# Design review: a nanobody against an actinomycete ankyrin repeat protein

The target was an ankyrin repeat domain-containing protein from Actinomycetes.

Target sequence: MSDDDLRKLRAQAADGDQDAVDQLVELAGERGDFDELRRLADEGSSDAVDVLVELAGERGDKDELRRLAEAGSSDAADVLAELEDSE

Starting nanobody, numbered sequentially along the chain: QVQLVETGGGLVQAGGSLRLSCATSGFTSNYFIGGWYRQAPGKERELVASINNGGTTTYADSVKGRFTISRDNAKNTISLEMNSLKPDDTAVYYCNIKRYTGGDSDNWGQGTQVTVSS

Predicted structure:
């Protein structure tokens, strides 16, 4: 994806285009871009939260999972509990 | 840009009830921990109750069974129902939010005074 395509996609997402938000989440997930995923989650994307949980679980990032669980992600709480049980 | 406005305080007799409301604006995410805090004169601000996006709550021991926190994401409100009020509950009550990404502990509103007379 070109830089111009990404800028257009971000502009569309800023205007509330849900398809653009979904594409940004998918792209950030493929790239492992935690900073972008966190921004998208803070802007209201529940899909970004799901991807953050998946990536944090894959990396064993308990601090990220704990923050997500504290904010209300039951999936994050489950993944965190699994990681803590395997220790 | 995040704004928090507390309402619902007042003067009430011991044993009475009040409902506090916190209007939140300037953000779109529901992934935060909402909280009610209180500060009596000469004391540190203390957490009274919290609620996250999944509805999980915590309460200070001194208010368990008497206070109920709730949130309505559609109305952008965090509410504290206070029953069986005691003079020791007298304080300025503040709401606050802590976003999942962290670092938002300085988003305090003006607070609302609760005074419980015996």
């Amino acid at each position: 994806m070109s830089d111009d395509d990404l800028r257009k996609l971000r502009a569309q997402a800023a205007d509330g285009d849900q398809d653009a938000v979904d594409q940004l989440v998918e792209l950030a997930g493929e790239r492992g871009d935690f900073d972008e995923l966190r921004r998208l989650a803070d802007e209201g994307s529940s899909d970004a939260v799901d991807v953050l949980v998946e990536l944090a679980g894959e990396r064993g990032d308990k601090d990220e999972l704990r923050r997500l669980a504290e904010a209300g992600s039951s999936d994050a709480a489950d993944v965190l509990a699994e990681l803590e049980d395997s220790e | 840009q995040v704004q928090l406005v507390e309402t619902g305080g007042g003067l009430v007799q011991a044993g009475g009830s009040l409902r506090l409301s916190c209007a939140t604006s300037g953000f779109t995410s529901n992934y935060f921990i909402g909280g009610w805090y209180r500060q009596a004169p000469g004391k540190e601000r203390e957490l009274v109750a919290s609620i996250n996006n999944g509805g999980t709550t915590t309460y200070a021991d001194s208010v368990k069974g008497r206070f109920t926190i709730s949130r309505d994401n559609a109305k952008n409100t965090i509410s504290l129902e206070m029953n069986s009020l005691k003079p020791d509950d007298t304080a300025v009550y503040y709401c606050n939010i802590k976003r999942y990404t962290g670092g938002d502990s300085d988003n305090w509103g003006q607070g609302t005074q609760v005074t419980v007379s015996s």

All structures and outcomes described here were predicted by a model, and none was measured in an experiment.

## 1. Tyr31His/Asn53Val

Tyr31His/Asn53Val was expected to give a weaker binder than the starting design, which remained the parent. The substitutions put a smaller, more polar ring in CDR1 and a branched hydrophobic side chain in CDR2. Neither design could be placed reliably on the target, so contacts could not explain the difference.

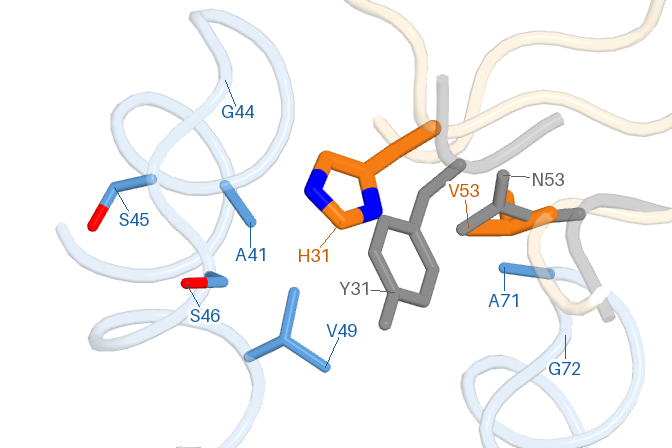
Tyr31His/Asn53Val, with old side chains in gray, new ones in orange and target residues, including Val49, Ala71 and Gly72, in blue. Each close-up shows one of several predicted models, with close polar atoms joined by dashes; some don't hold up in repeat predictions, and the text doesn't count them.

## 2. Thr28Gly/Phe32Leu

With Thr28Gly/Phe32Leu, the nanobody was again predicted to bind more weakly, and the parent was kept. CDR1 lost a small polar side chain and traded an aromatic ring for an aliphatic group. The binding geometry stayed uncertain, leaving the cause unknown.

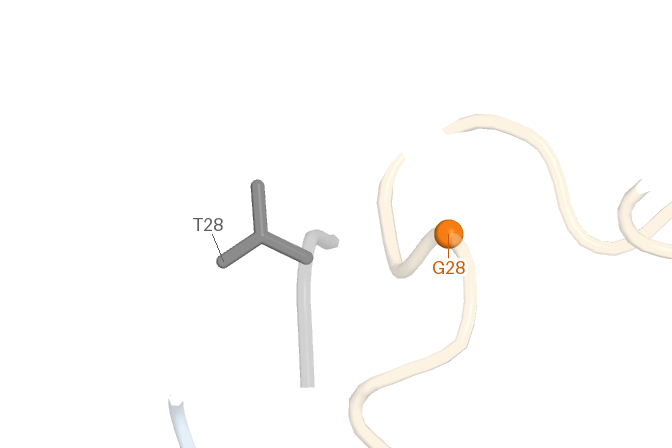
Thr28Gly, with the old binder superimposed on the new pose and no target residue near enough to draw.

## 3. Tyr31His/Asn53Tyr

Tyr31His/Asn53Tyr also lowered the expected binding strength and was dropped. It differed from step 1 only in having an aromatic ring instead of valine at binder position 53. With neither partner did His31 lead to a dependable model of the complex.

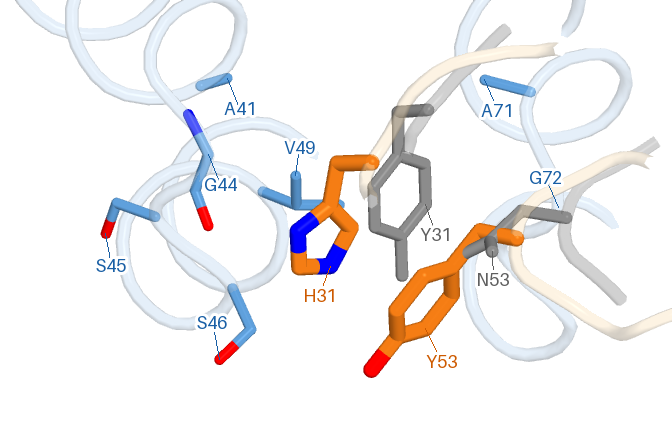
Tyr31His/Asn53Tyr, shown with target residues including Gly44, Val49 and Ala71.

## 4. Thr28Lys/Tyr31Leu

The Thr28Lys/Tyr31Leu variant was expected to be a much stronger binder and became the parent. The nanobody now took up a defined position, with its Lys28 against target Glu43 and its Leu31 against target Val49, Ala71 and Gly72.

Lysine plausibly suited the acidic neighbor, while leucine may have fitted this patch of small, nonpolar residues better than a bulky tyrosine. This step alone could not divide the credit between them.

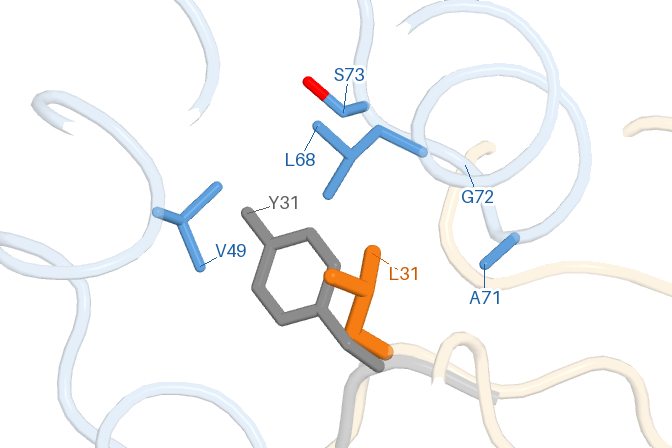
Tyr31Leu, shown with target Val49, Leu68, Ala71, Gly72 and Ser73.

## 5. Gly34Ala/Asn53Tyr/Tyr100Phe

Gly34Ala/Asn53Tyr/Tyr100Phe was predicted to weaken binding and was not carried forward. Binder residue 34 made no consistent target contact in either form, and Tyr53 kept the main-chain hydrogen bond that Asn53 had made with target Ala71.

In CDR3, Phe100 retained contact with target Leu52, Arg67 and Leu68 and added Ala41, but lost tyrosine's hydrogen bond to target Glu64. That loss could not be separated from any effect of the other two substitutions.

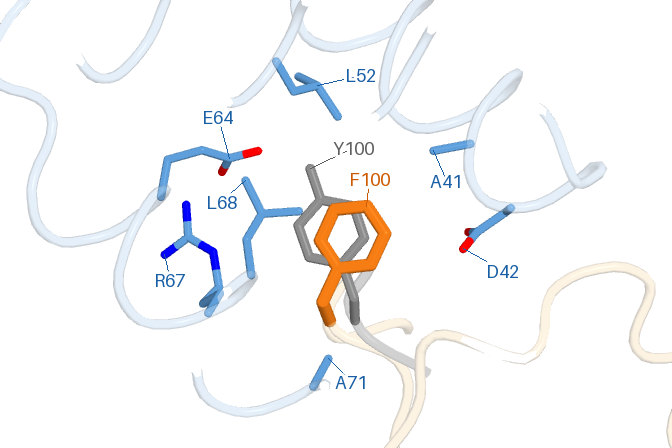
Tyr100Phe, shown with target residues including Ala41, Leu52, Glu64, Arg67 and Leu68.

## 6. Leu31Val/Asn52Ser/Tyr100Asp

Leu31Val/Asn52Ser/Tyr100Asp was expected to make a much weaker binder, so the parent stood. The variant no longer had a reliable position on the target.

All three side chains had been shortened at points of contact. In the parent, Asn52 hydrogen-bonded to the backbone of target Glu70 and lay against Ala71 and Gly72, which serine may have been too short to reproduce. Asp100 also brought a negative charge to where a ring had met target leucines and the acidic Glu64, probably a poor match.

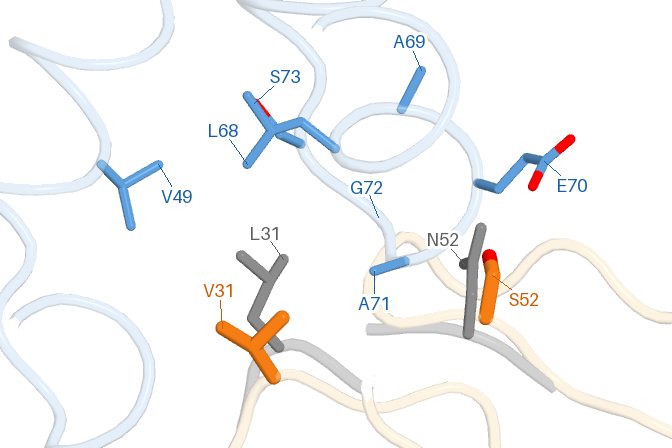
Leu31Val/Asn52Ser, superimposed on the earlier design's pose, with target residues including Val49, Glu70, Ala71 and Gly72.

## 7. Lys28Thr/Thr56Arg/Thr101Ser

For Lys28Thr/Thr56Arg/Thr101Ser, the prediction was weaker binding, and the parent was unchanged. Thr28 replaced lysine's packing against target Glu43 with a hydrogen bond to that residue's backbone. Ser101 hydrogen-bonded to target Asp42 but lacked threonine's contact with target Arg38, and binder residue 56 had no stable partner before or after. The new hydrogen bonds may not have repaid the lost packing and charge complementarity.

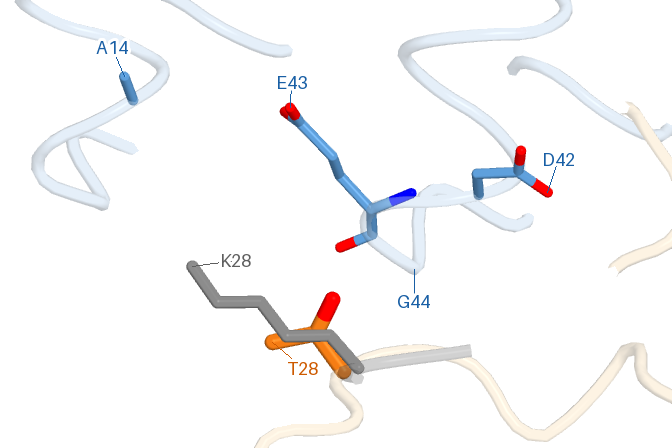
Lys28Thr, shown with target Ala14, Asp42, Glu43 and Gly44.

## 8. Ile33Val/Tyr100Phe

Ile33Val/Tyr100Phe was expected to yield a stronger binder, and both substitutions passed into the parent. Phe100 gave up the hydrogen bond to target Glu64 but added target Arg38 and Ala41 to its contacts with Leu52, Arg67 and Leu68. Where Ile33 had rested on target Glu70, Val33 only grazed Glu70 and Ala71.

The Glu64 bond was evidently dispensable. A plain aromatic ring may have settled better among the nonpolar side chains and arginine stems, although step 5 showed that Phe100 did not guarantee a gain.

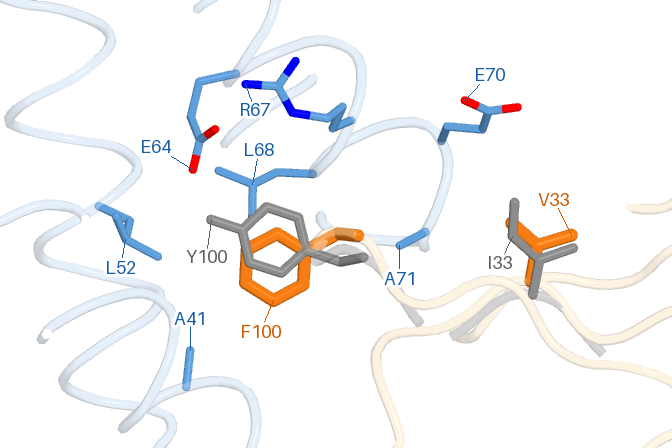
Ile33Val/Tyr100Phe, shown with target residues including Ala41, Glu64, Leu68, Glu70 and Ala71.

## 9. Lys28Thr/Thr101Ser

Lys28Thr/Thr101Ser reduced the predicted binding strength and was set aside. Thr28 again bonded to the backbone of target Glu43. Ser101 stayed against target Arg38 and hydrogen-bonded to Asp42, whereas Thr101 had packed against both. The result echoed step 7 without Arg56, suggesting that at least one of these two smaller side chains was unfavorable despite its hydrogen bond.

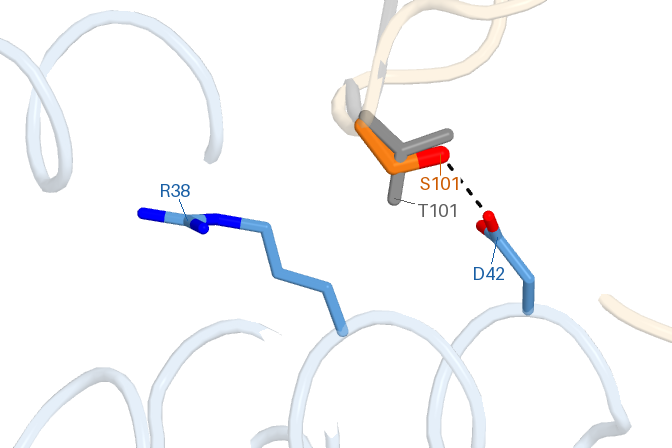
Thr101Ser, shown with target Arg38 and Asp42.

## 10. Leu31Tyr/Val33Arg/Phe100Tyr

After Leu31Tyr/Val33Arg/Phe100Tyr, a much weaker binder was expected, and the parent was retained. The model could no longer settle on a complex.

The parent's Leu31 had fitted against target Val49, Ala71, Gly72 and Ser73, where tyrosine may have been too large or too polar. Arg33 introduced a long, charged side chain close to the target surface. Tyr100 seemed the least likely cause, since it had been part of a defined interface in step 4.

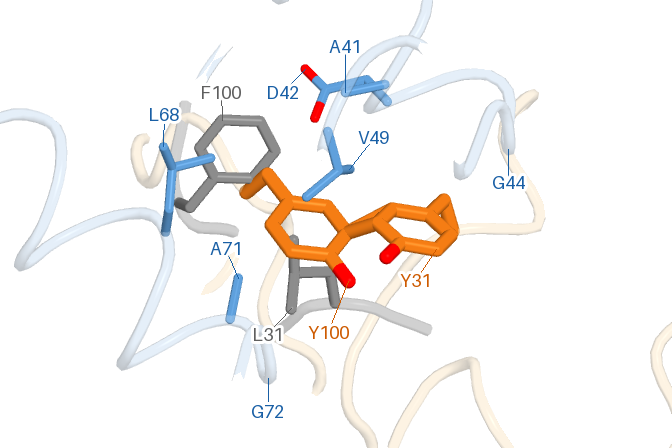
Leu31Tyr/Phe100Tyr, shown with target residues including Ala41, Val49, Leu68 and Ala71.

## 11. Lys28Thr/Leu31Tyr

Lys28Thr/Leu31Tyr was predicted to bind far more weakly and was discarded. It reversed step 4, removing the side chains that met target Glu43 and the patch around Val49, and the placement became uncertain again. Because Thr28 had allowed a defined complex in steps 7 and 9, Tyr31 was the likelier source of the large loss.

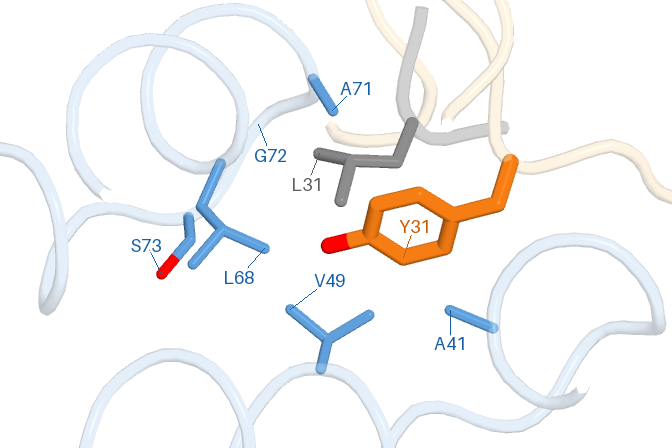
Leu31Tyr, shown with target residues including Val49, Ala71, Gly72 and Ser73.

## 12. Gly34Ala/Asn53Tyr/Gly54Ala

With Gly34Ala/Asn53Tyr/Gly54Ala, the design was expected to be a stronger binder, and it became the parent. Tyr53 kept the main-chain hydrogen bond with target Ala71 and also packed against Ala71 and Gly72. Ala54 made fuller contact with target Gly72 than glycine had, while Ala34 had no consistent partner.

The surrounding interface shifted too. Binder Ser29 went from touching target Asp42 to hydrogen-bonding with its backbone, and Val33 settled against target Ala71. Binder Leu31 left target Val49 and Ala71 for Gly44.

This design differed from the step 5 variant only by Val33 and Ala54, so one or both apparently made the combination favorable, perhaps by seating the loops better around target Ala71 and Gly72.

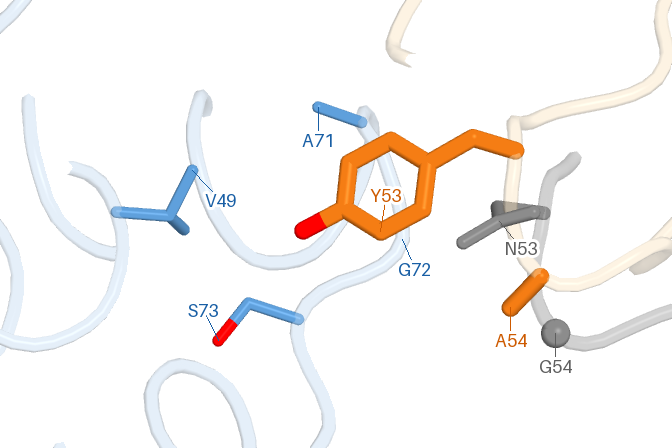
Asn53Tyr/Gly54Ala, shown with target Val49, Ala71, Gly72 and Ser73.

## 13. Ser29Asn/Phe100Gln

Ser29Asn/Phe100Gln sharply weakened the expected binding and was not kept. No trustworthy pose remained.

In the parent, Phe100 lay among target Arg38, Ala41, Val49, Leu68 and Ala71, with its backbone hydrogen-bonded to target Asp42. A flexible, polar glutamine was probably a poor replacement in that largely hydrophobic site. Asn29 may also have disturbed the bond from Ser29 to the backbone of target Asp42.

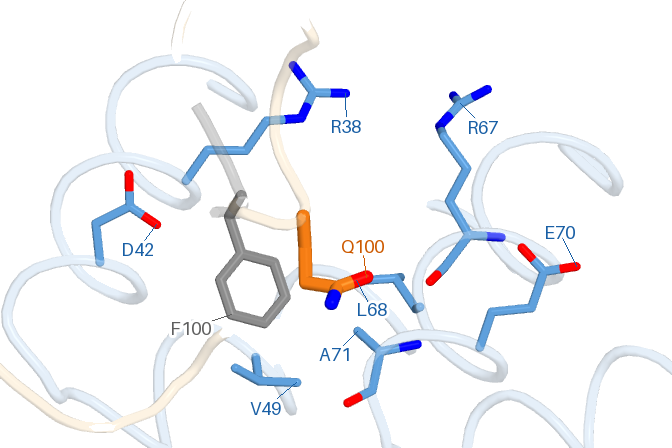
Phe100Gln, superimposed on the earlier design's pose, with target residues including Arg38, Asp42, Val49 and Leu68.

## 14. Leu31Phe/Tyr53Asn

The Leu31Phe/Tyr53Asn variant was expected to be a weaker binder and did not replace the parent. Phe31 reached target Val49, Leu68, Ala71, Gly72 and Ser73, a broader surface than leucine's contact with Gly44. Asn53 held the main-chain bond with target Ala71 but lost tyrosine's packing.

Elsewhere, binder Ser29 and Phe100 lost their hydrogen bonds with target Asp42, although Ser29 still touched it and Phe100 gained target Leu52. Binder Val33 no longer packed against target Ala71. Wider contact at one position may thus have come at the expense of the overall fit.

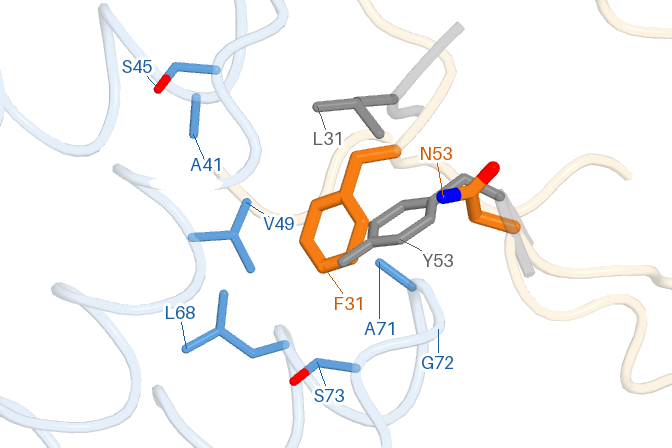
Leu31Phe/Tyr53Asn, shown with target residues including Val49, Leu68, Ala71 and Gly72.

## 15. Val33Pro/Phe100Tyr

Val33Pro/Phe100Tyr was predicted to give a much weaker binder, leaving the parent in place. The variant could not be positioned with confidence. Proline, which restricts the backbone and lacks an amide hydrogen, may have distorted CDR1 where Val33 had met target Ala71. The hydroxyl of Tyr100, though tolerated earlier, might also have fitted poorly in the rearranged interface.

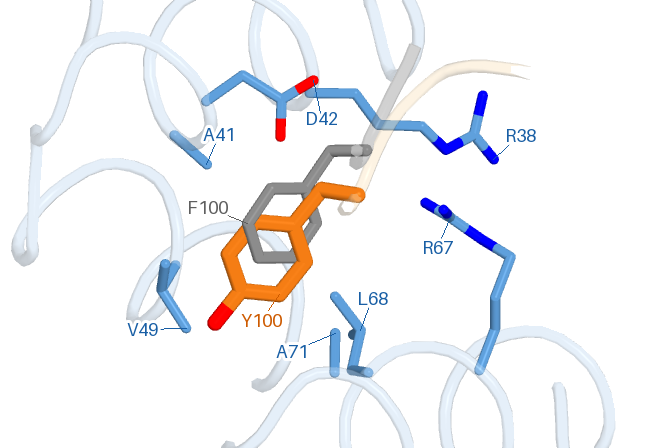
Phe100Tyr, shown with target residues including Arg38, Ala41, Val49, Leu68 and Ala71.

## 16. Leu31Met/Val33Ser/Asn52Lys

For Leu31Met/Val33Ser/Asn52Lys, much weaker binding was expected, and none of the substitutions was adopted. Met31 touched target Ser46 as well as Gly44, Ser33 hydrogen-bonded to the backbones of target Glu70 and Ala71, and binder Lys98 gained contact with target Glu70.

CDR2, however, lost much of its hold. Lys52 touched only target Gly72 and lacked asparagine's bond to the Glu70 backbone. Binder Tyr53 lost both its hydrogen bond and its packing with target Ala71, and Ala54 came away from target Gly72. The long lysine may have displaced the loop, though it was never tested alone.

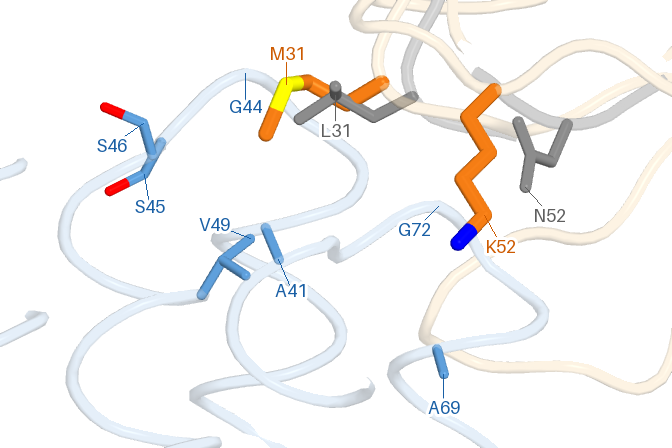
Leu31Met/Asn52Lys, shown with target residues including Gly44, Ser46, Ala69 and Gly72.

## 17. Lys28Ile/Asn52Gly/Tyr53Glu

Lys28Ile/Asn52Gly/Tyr53Glu caused a large drop in predicted binding, and the parent was kept. The variant had no well-defined placement. It lacked the positive charge beside target Glu43, the amide that had met the backbone of target Glu70, and the tyrosine at target Ala71 and Gly72. Adding Glu53 against an already acidic target could have compounded those losses.

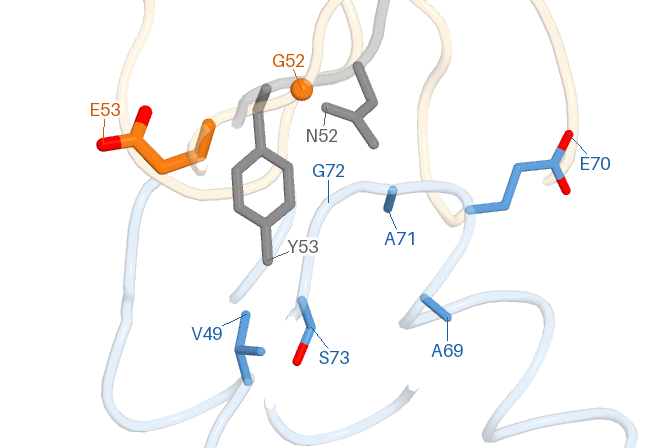
Asn52Gly/Tyr53Glu, shown with target residues including Glu70, Ala71, Gly72 and Ser73.

## 18. Ser29His/Val33Ile

With Ser29His/Val33Ile, the nanobody was expected to be a much weaker binder, so the parent stayed. The complex again became uncertain. Histidine may have been too bulky for the close approach Ser29 had made to the backbone of target Asp42. Ile33 had been accommodated in step 4, but might have crowded target Ala71 after the interface shifted.

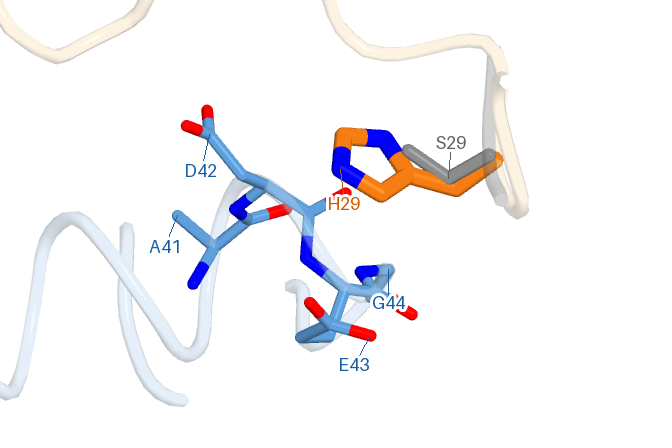
Ser29His, superimposed on the earlier design's pose, with target Ala41, Asp42, Glu43 and Gly44.

## The resulting design

The best design came from step 12 and carried Thr28Lys/Tyr31Leu/Ile33Val/Gly34Ala/Asn53Tyr/Gly54Ala/Tyr100Phe. It was expected to be a much stronger binder than the starting nanobody, with moderate confidence in the modelled interface.

Final sequence: QVQLVETGGGLVQAGGSLRLSCATSGFKSNLFVAGWYRQAPGKERELVASINYAGTTTYADSVKGRFTISRDNAKNTISLEMNSLKPDDTAVYYCNIKRFTGGDSDNWGQGTQVTVSS

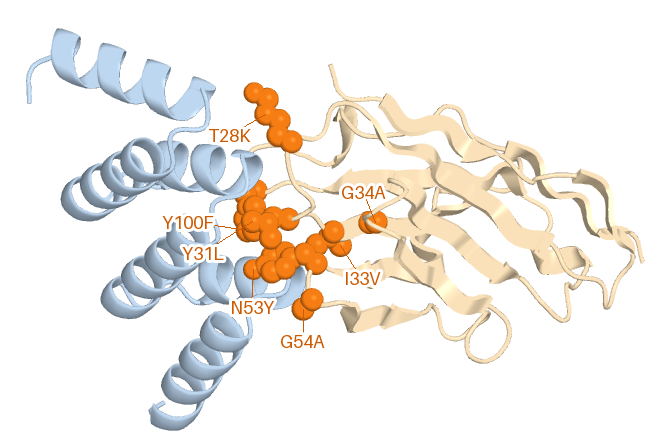
The whole final complex, with the target in pale blue, the binder in pale orange and side chains that differ from the start as orange spheres.

## What the predictions favored

In CDR3, the predictions favored a hydrophobic ring at position 100, with phenylalanine lying among target Arg38, Ala41, Val49, Leu68 and Ala71. Binder Arg99, Thr101 and the Phe100 backbone gathered around target Asp42, and Thr101 also met target Arg38 and Arg39.

In CDR1, they favored lysine at 28 beside target Glu43, a small hydrogen-bonding serine at 29, a medium-sized aliphatic leucine at 31 and a compact valine at 33. In CDR2, Asn52, Tyr53 and Ala54 fitted the end of the target helix and adjoining loop, from Glu70 to Gly72, through close packing and hydrogen bonds to the target backbone.

The clearest thing to avoid was tyrosine at binder position 31. Large predicted losses also accompanied aspartate or glutamine at 100, larger residues at 29, arginine or proline at 33, and every replacement of Asn52. Since substitutions always came in groups, these preferences remained inferences. Extra hydrogen bonds or wider packing at one position were not enough when contacts with target Asp42 or Glu70 to Gly72 gave way.